# Side-chain replacements in a minibinder against a bacterial HIT domain protein

## The target surface

The surface covered by the binder lies on a bacterial HIT domain-containing protein. It consists of one face of a helix, a loop near the N terminus and the last residues of the chain, and it mixes aliphatic side chains with charged ones.

Target sequence: MIFENKLVVVEIEPSEIPWIKVFSKRKVKEFSECTVAEKLEIFRVIDIIEKRMISYFNADKINIASFGNLLPQVHWHVMARFETDSYFPEPMWGEKQRQASLDLPSFKVFFKELGECL

Starting binder, 64 residues: RPADELSPADAEYARSQGVDPDTVRDAIARAPEEFSDEIYPYPQPDGSVFIVDDDGNEITFPAR

In silico complex, binder last:
């Protein structure tokens, strides 16, 4: 866990790429069931994460998605993508395109500094 | 969030929306008395500041 307040929980997804999940803290099944505060807090956090990922990793693109078929609690994925990553241009759930070995700055440092910014 | 303790993250977010952090602090300070101590400010691209608390009280201070 990187960050938590009364509205959201921010967690790391272990991966070759920087990948974060932003959960509603309240167990809400569908996004439309979130309060206005919950929706705005989720998007404030996503905006900060995206900007930090771009500046720290020089990502080629940020992917943002929300699913929930396996865990039906509102959560949003924020992923730093690279043209050389194992899946690009496919989503991380798609077909693997190559065997990547990414040379990225420390994830541990990034996650610590990110938590201090939220 | 106490009115006089706007976090660095909230200040940075305000700037990213084109809103002076002092405008956000002022909005928090002007929140009605019935608002709880846990206040969440959301500056908007149009310059307004939306404020909500833990109890679901809401108010918008329009752009100047």
């Amino acid at each position: 866990m990187i960050f938590e307040n009364k509205l959201v929980v921010v967690e790391i997804e272990p991966s070759e790429i920087p990948w974060i999940k932003v959960f509603s803290k309240r167990k809400v099944k569908e996004f439309s069931e979130c309060t206005v505060a919950e929706k705005l807090e989720i998007f404030r956090v996503i905006d900060i994460i995206e900007k930090r990922m771009i500046s720290y990793f020089n990502a080629d693109k940020i992917n943002i998605a929300s699913f929930g078929n396996l865990l039906p609690q509102v959560h949003w994925h924020v992923m730093a993508r690279f043209e050389t990553d194992s899946y690009f241009p496919e989503p991380m759930w798609g077909e693997k395109q190559r065997q990547a070995s990414l040379d990225l700055p420390s994830f541990k440092v990034f996650f610590k500094e990110l938590g201090e910014c939220l | 969030r106490p009115a006089d303790e706007l976090s660095p993250a909230d200040a940075e977010y305000a700037r990213s929306q084109g809103v002076d952090p002092d405008t956000v602090r002022d909005a928090i300070a002007r929140a009605p008395e019935e608002f709880s101590d846990e206040i969440y400010p959301y500056p908007q691209p149009d310059g307004s500041v939306f404020i909500v608390d833990d109890d679901g009280n809401e108010i918008t201070f329009p752009a100047r």

The target helix presents Val36, Ala37, Leu40, Glu41, Arg44 and Lys51. The loop contributes Asn5, Lys6 and Leu7, and the chain ends in Cys117 and Leu118. All structures and effects described here come from computational prediction, and none is measured.

Each variant is made from, and compared with, the parent sequence, meaning the best design up to that point. The first parent is the starting binder, which the model cannot place on the target with confidence.

## The binder's first helix, first strand and nearby loop

The first variant combines Y13P in the binder's first helix with E38Q in a loop. Neither original residue has an assignable partner. With these replacements, the predicted affinity of the binder for the target falls. The placement stays uncertain. Proline tends to disrupt helices, but its effect cannot be separated from that of Gln38.

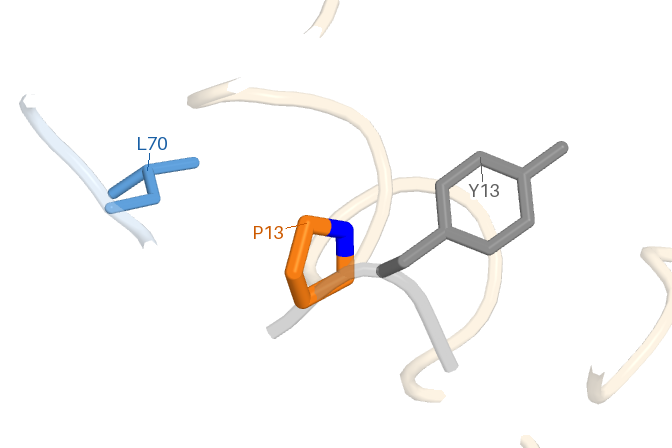
Y13P near target Leu70, with the old binder laid onto the new pose; in close-ups the old side chain is gray, the new one orange and target residues blue. The close-ups each come from a single predicted structure, whose polar contacts are dashed; the text goes by what most predictions agree on, which may be fewer bonds.

E12W and Y13H alter neighboring helix residues, again without defined contacts. Seemingly, this variant's modelled affinity is lower than that of the parent sequence. Exchanging an acid for a large indole and a phenol for an imidazole yields no reliable interface that could explain the decline.

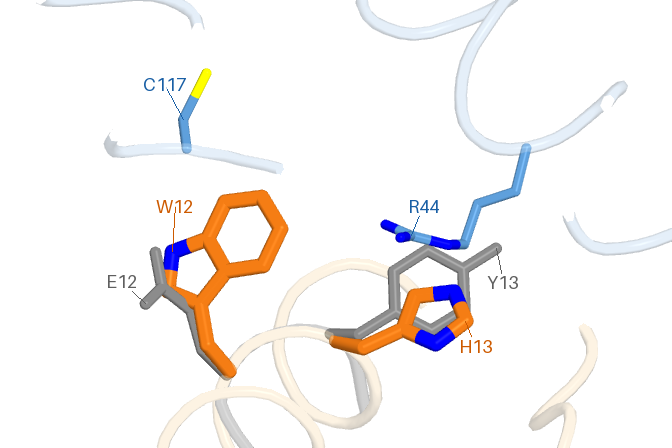
E12W and Y13H near target Arg44 and Cys117, with the old binder laid onto the new pose.

Y13V and S16F move aromatic bulk about one turn along the same helix, where neither Tyr13 nor Ser16 has a known partner. Predicted binding under this pair is impaired, and the binder remains unplaced. Every variant that removes Tyr13 has so far declined, which hints at a role for it, although each carries a second replacement.

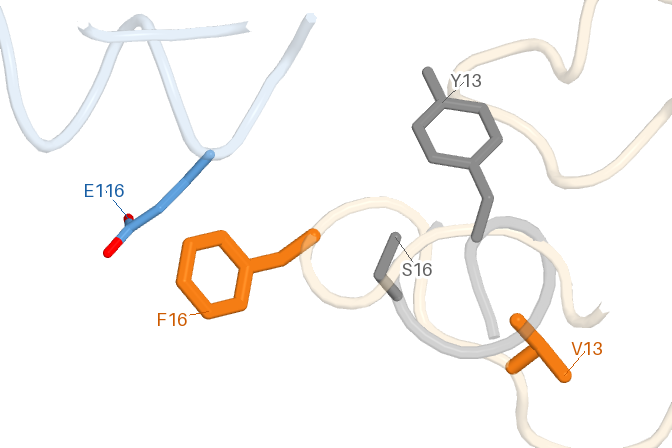
Y13V and S16F near target Glu116, with the old binder laid onto the new pose.

Y42V puts a small branched side chain in the binder's first strand, where the contacts of Tyr42 are as yet undefined. With Y42V, the computed affinity falls. No dependable pose emerges. Valine generally suits strands, so loss of the ring or its hydroxyl is a likelier cause than backbone strain.

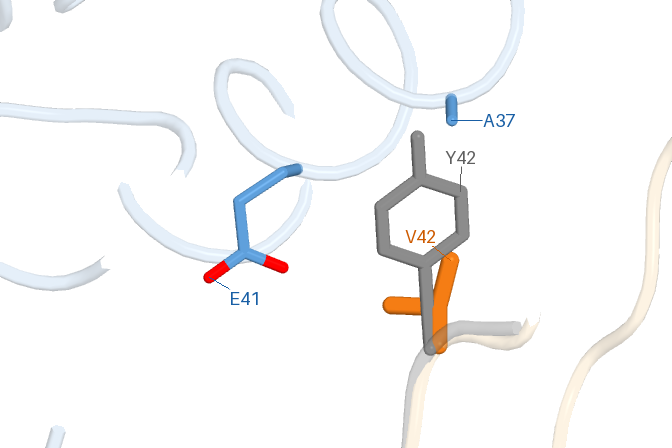
Y42V near target Ala37 and Glu41, with the old binder laid onto the new pose.

E12P replaces a helix glutamate that has no established partner. The variant's predicted affinity appears lower than the parent's, and its position on the target is unresolved. Proline lacks the amide hydrogen used in helical hydrogen bonding and also removes the charge, and either change may matter.

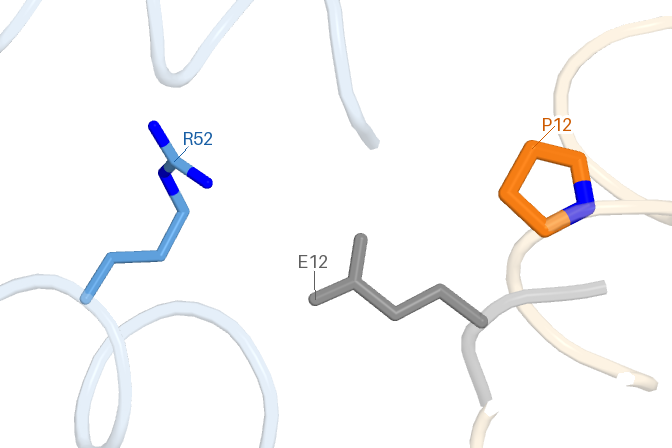
E12P, shown with target Arg52.

Y42N returns to the binder's strand tyrosine, still without assigned contacts, and substitutes a short amide. Modelled binding is impaired, with no trustworthy placement. Neither a small nonpolar nor a small polar residue stands in for Tyr42, suggesting that the position needs the size of the ring.

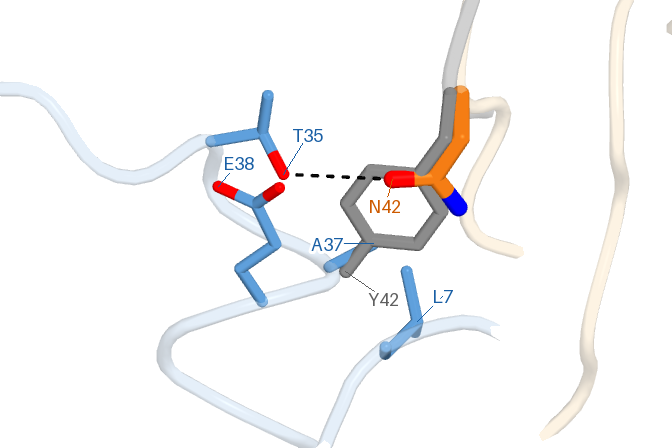
Y42N near target Leu7, Thr35, Ala37 and Glu38, with the old binder laid onto the new pose.

D10Y and D37G remove two aspartates of unknown contacts, one from the first helix and one from a loop. With both replacements, the predicted affinity rises. The binder now has a defined pose, in which its Tyr10 hydrogen-bonds to target Glu41 and packs against target Arg44, while Gly37 makes no persistent contact. Tyrosine plausibly suits this pair because its hydroxyl can donate to a carboxylate that aspartate would repel, and its ring can lie along an arginine. The individual contributions are not isolated, and both replacements enter the parent sequence.

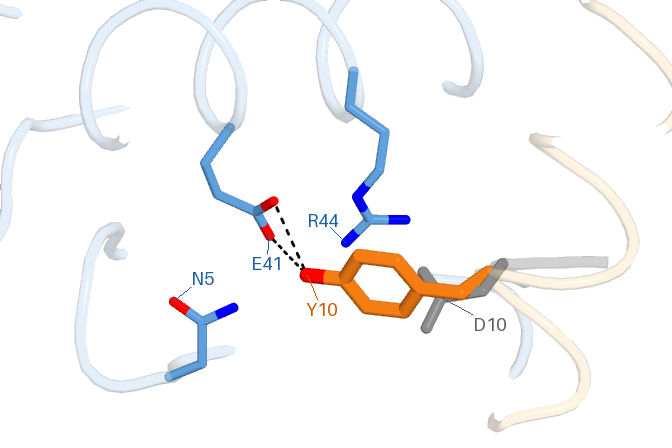
D10Y, shown with target Asn5, Glu41 and Arg44.

## The binder's sheet and surrounding loops

D54E lengthens a binder loop residue that packs against target Lys6 and forms a salt bridge with it. The variant's computed affinity is about the same as the parent's. Glu54 keeps the charge but has no lasting contact, so the salt bridge probably contributes little, as is common for exposed ion pairs. The parent retains Asp54.

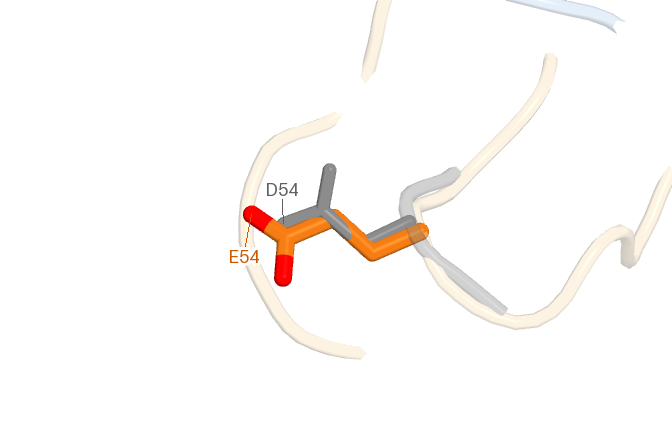
D54E, with the old binder laid onto the new pose and no target residue close enough to draw.

E38R reverses the charge of a loop residue with no regular target contact, and F50Q replaces a second-strand ring that rests on target Val36 and Leu40. Predicted binding is severely impaired, and the pose is no longer reliable. A polar amide is a poor match for two aliphatic side chains, which makes Gln50 a reasonable suspect, though Arg38 may contribute.

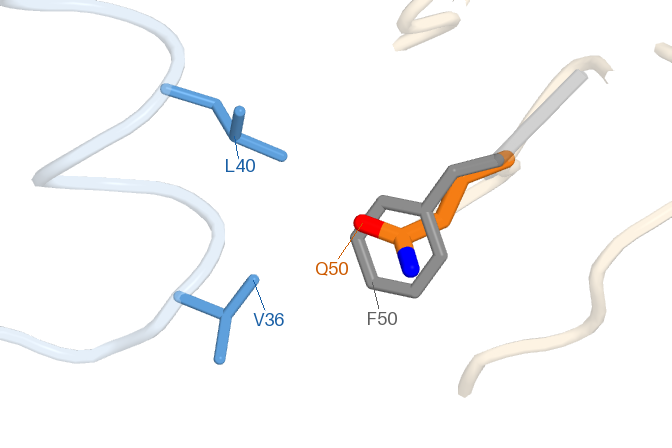
F50Q near target Val36 and Leu40, with the variant laid onto the earlier design's pose.

E34K changes a loop residue that does not engage the target, while Q44F changes a first-strand residue that only grazes target Leu40. With this pair, the expected affinity rises. Lys34 remains without a partner, but Phe44 packs against Leu40. The binder's Tyr40 also gains packing with target Asn5 and Lys6 and a hydrogen bond to the Lys6 backbone. Better coverage of the leucine is a likely reason, although the replacements are not tested separately. Both are carried forward.

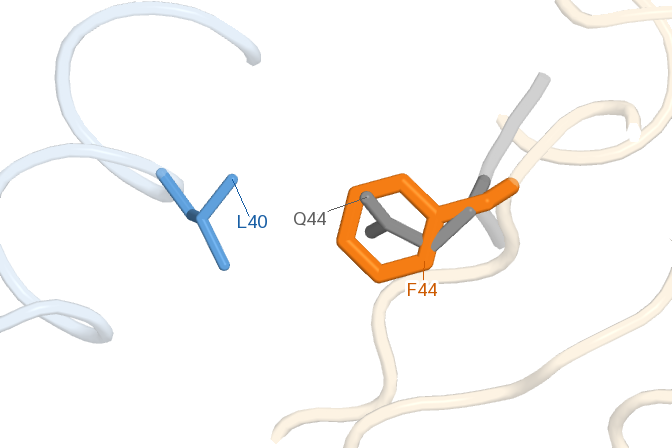
Q44F, shown with target Leu40.

E12W recurs, now with Y40E. In this parent, binder Glu12 forms a salt bridge with target Arg52, and binder Tyr40 lies against target Asn5, Lys6 and Leu7 while bonding to the Lys6 backbone. The variant's predicted affinity is far lower, and the model can no longer place it confidently. Tryptophan cannot form the ion pair and glutamate offers little nonpolar surface to Leu7, so either loss could be responsible.

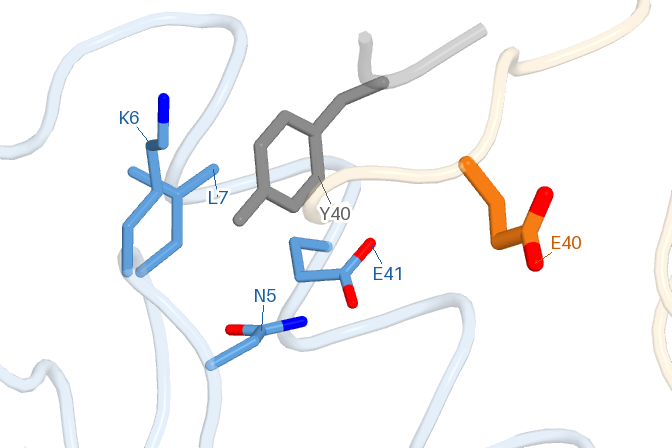
Y40E, shown with target Asn5, Lys6, Leu7 and Glu41.

V52A trims a residue in the binder's second strand that packs against target Ala37. Modelled binding under V52A is improved. Ala52 only brushes Ala37, and binder Tyr40 gives up its contacts with target Asn5 and Lys6, including the hydrogen bond. The gain therefore comes despite lost contacts, perhaps because a smaller side chain lets the sheet settle more comfortably on the target helix. Ala52 joins the parent sequence.

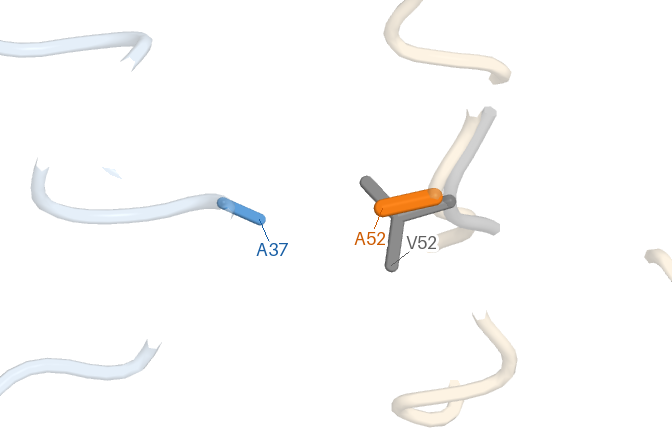
V52A, shown with target Ala37.

A31L enlarges a loop residue and I59V shortens one in the third strand, neither of which is in steady contact with the target. With the two replacements, the predicted affinity rises. Leu31 and Val59 also lack partners, so the contacts do not explain the result, and an effect on the binder's own fold is only a possibility. Both are kept.

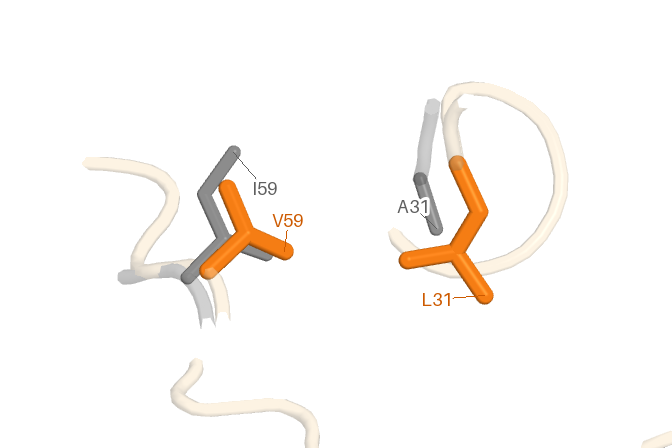
A31L and I59V, with no target residue close enough to draw.

E38F places an aromatic ring at a binder loop position where glutamate has no consistent partner. The variant's computed affinity appears higher than the parent's. Phe38 makes no steady contact either, but binder Tyr10 gains a hydrogen bond to target Arg44. The effect is presumably indirect, perhaps a small adjustment of the loop or the pose. Phe38 is carried forward.

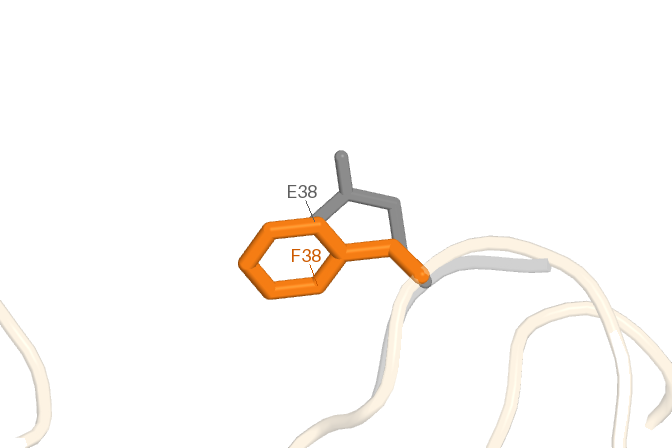
E38F, with no target residue close enough to draw.

## Side chains facing the target helix

Y13R replaces a binder ring that packs against target Arg44, and F44Y adds a hydroxyl to the binder ring on target Leu40. Predicted binding is sharply impaired, and the pose becomes uncertain. Arg13 would bring a positive charge beside the target arginine, while the new hydroxyl may be unwelcome beside a leucine. The decline fits the earlier variants lacking Tyr13, but again that position is not changed alone.

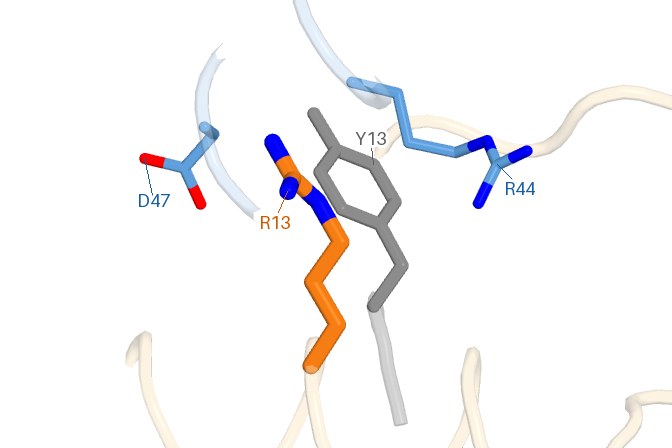
Y13R, shown with target Arg44 and Asp47.

A52R introduces a long, charged side chain where the binder's alanine lightly touches target Ala37. With A52R, the modelled affinity falls steeply. Arg52 of the binder does pack against Ala37, so closer contact is not in itself a benefit. The order of alanine, then valine, then arginine suggests that space here is limited, and the charge may add a further cost.

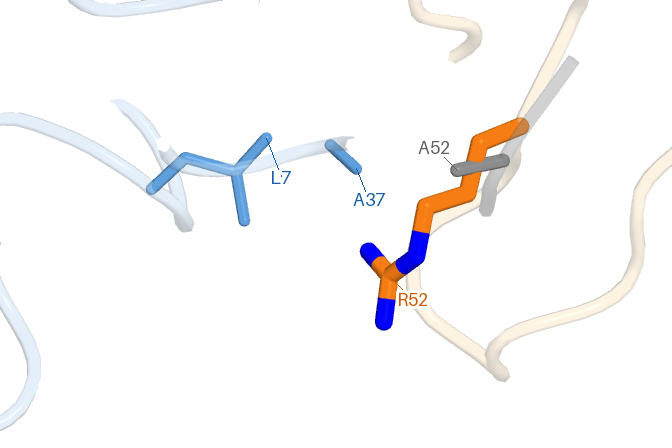
A52R, shown with target Leu7 and Ala37.

F50L keeps a nonpolar residue at the binder position that now spans target Val36, Ala37 and Leu40. The variant's predicted affinity is lower than the parent's. Leu50 reaches only Val36. Binder Tyr42 gains contact with Ala37, but binder Ala9 loses target Leu118. Hydrophobicity alone seems insufficient, and the breadth of the ring is probably what covers this patch. Phe50 is retained.

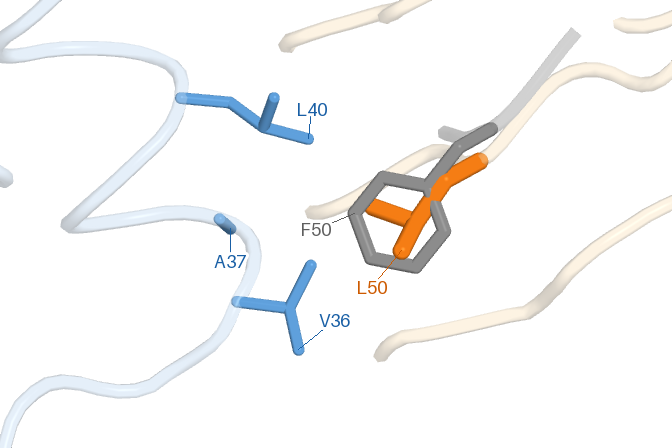
F50L, shown with target Val36, Ala37 and Leu40.

## The interface as a whole

The best design is the E38F variant, which also carries D10Y, A31L, E34K, D37G, Q44F, V52A and I59V. Its interface is modelled with confidence, and its predicted binding is far better than that of the starting binder.

Final sequence: RPADELSPAYAEYARSQGVDPDTVRDAIARLPEKFSGFIYPYPFPDGSVFIADDDGNEVTFPAR

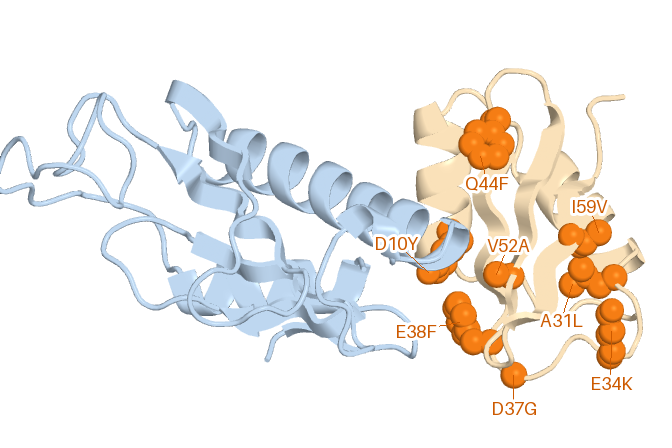
The whole final complex, with the target pale blue, the binder pale orange and side chains that differ from the start shown as orange spheres.

The predictions favor aromatic coverage of the target helix. At its nonpolar patch, binder Phe50 spans Val36, Ala37 and Leu40, and binder Phe44 adds packing on Leu40. At the charged residues, tyrosine supplies both a ring and a hydroxyl. Binder Tyr42 packs against Leu40, Glu41 and Arg44 and hydrogen-bonds to Glu41, Tyr10 hydrogen-bonds to both Glu41 and Arg44, and Tyr13 lies against Arg44.

At the margins, binder Tyr40 covers target Leu7, Ala9 meets Leu118, and Asp54 touches Lys6, although a salt bridge there appears dispensable. Phenylalanine is preferred to glutamate at binder position 38 despite having no direct partner, and position 52, opposite target Ala37, is best kept small.

The predictions disfavor smaller side chains in place of binder Tyr42 or Phe50, a bulky charged residue at position 52 and proline at position 12. On the weaker evidence of paired replacements, they also argue against giving up Tyr13 or Tyr40 and against polar groups facing the target's Val36 and Leu40.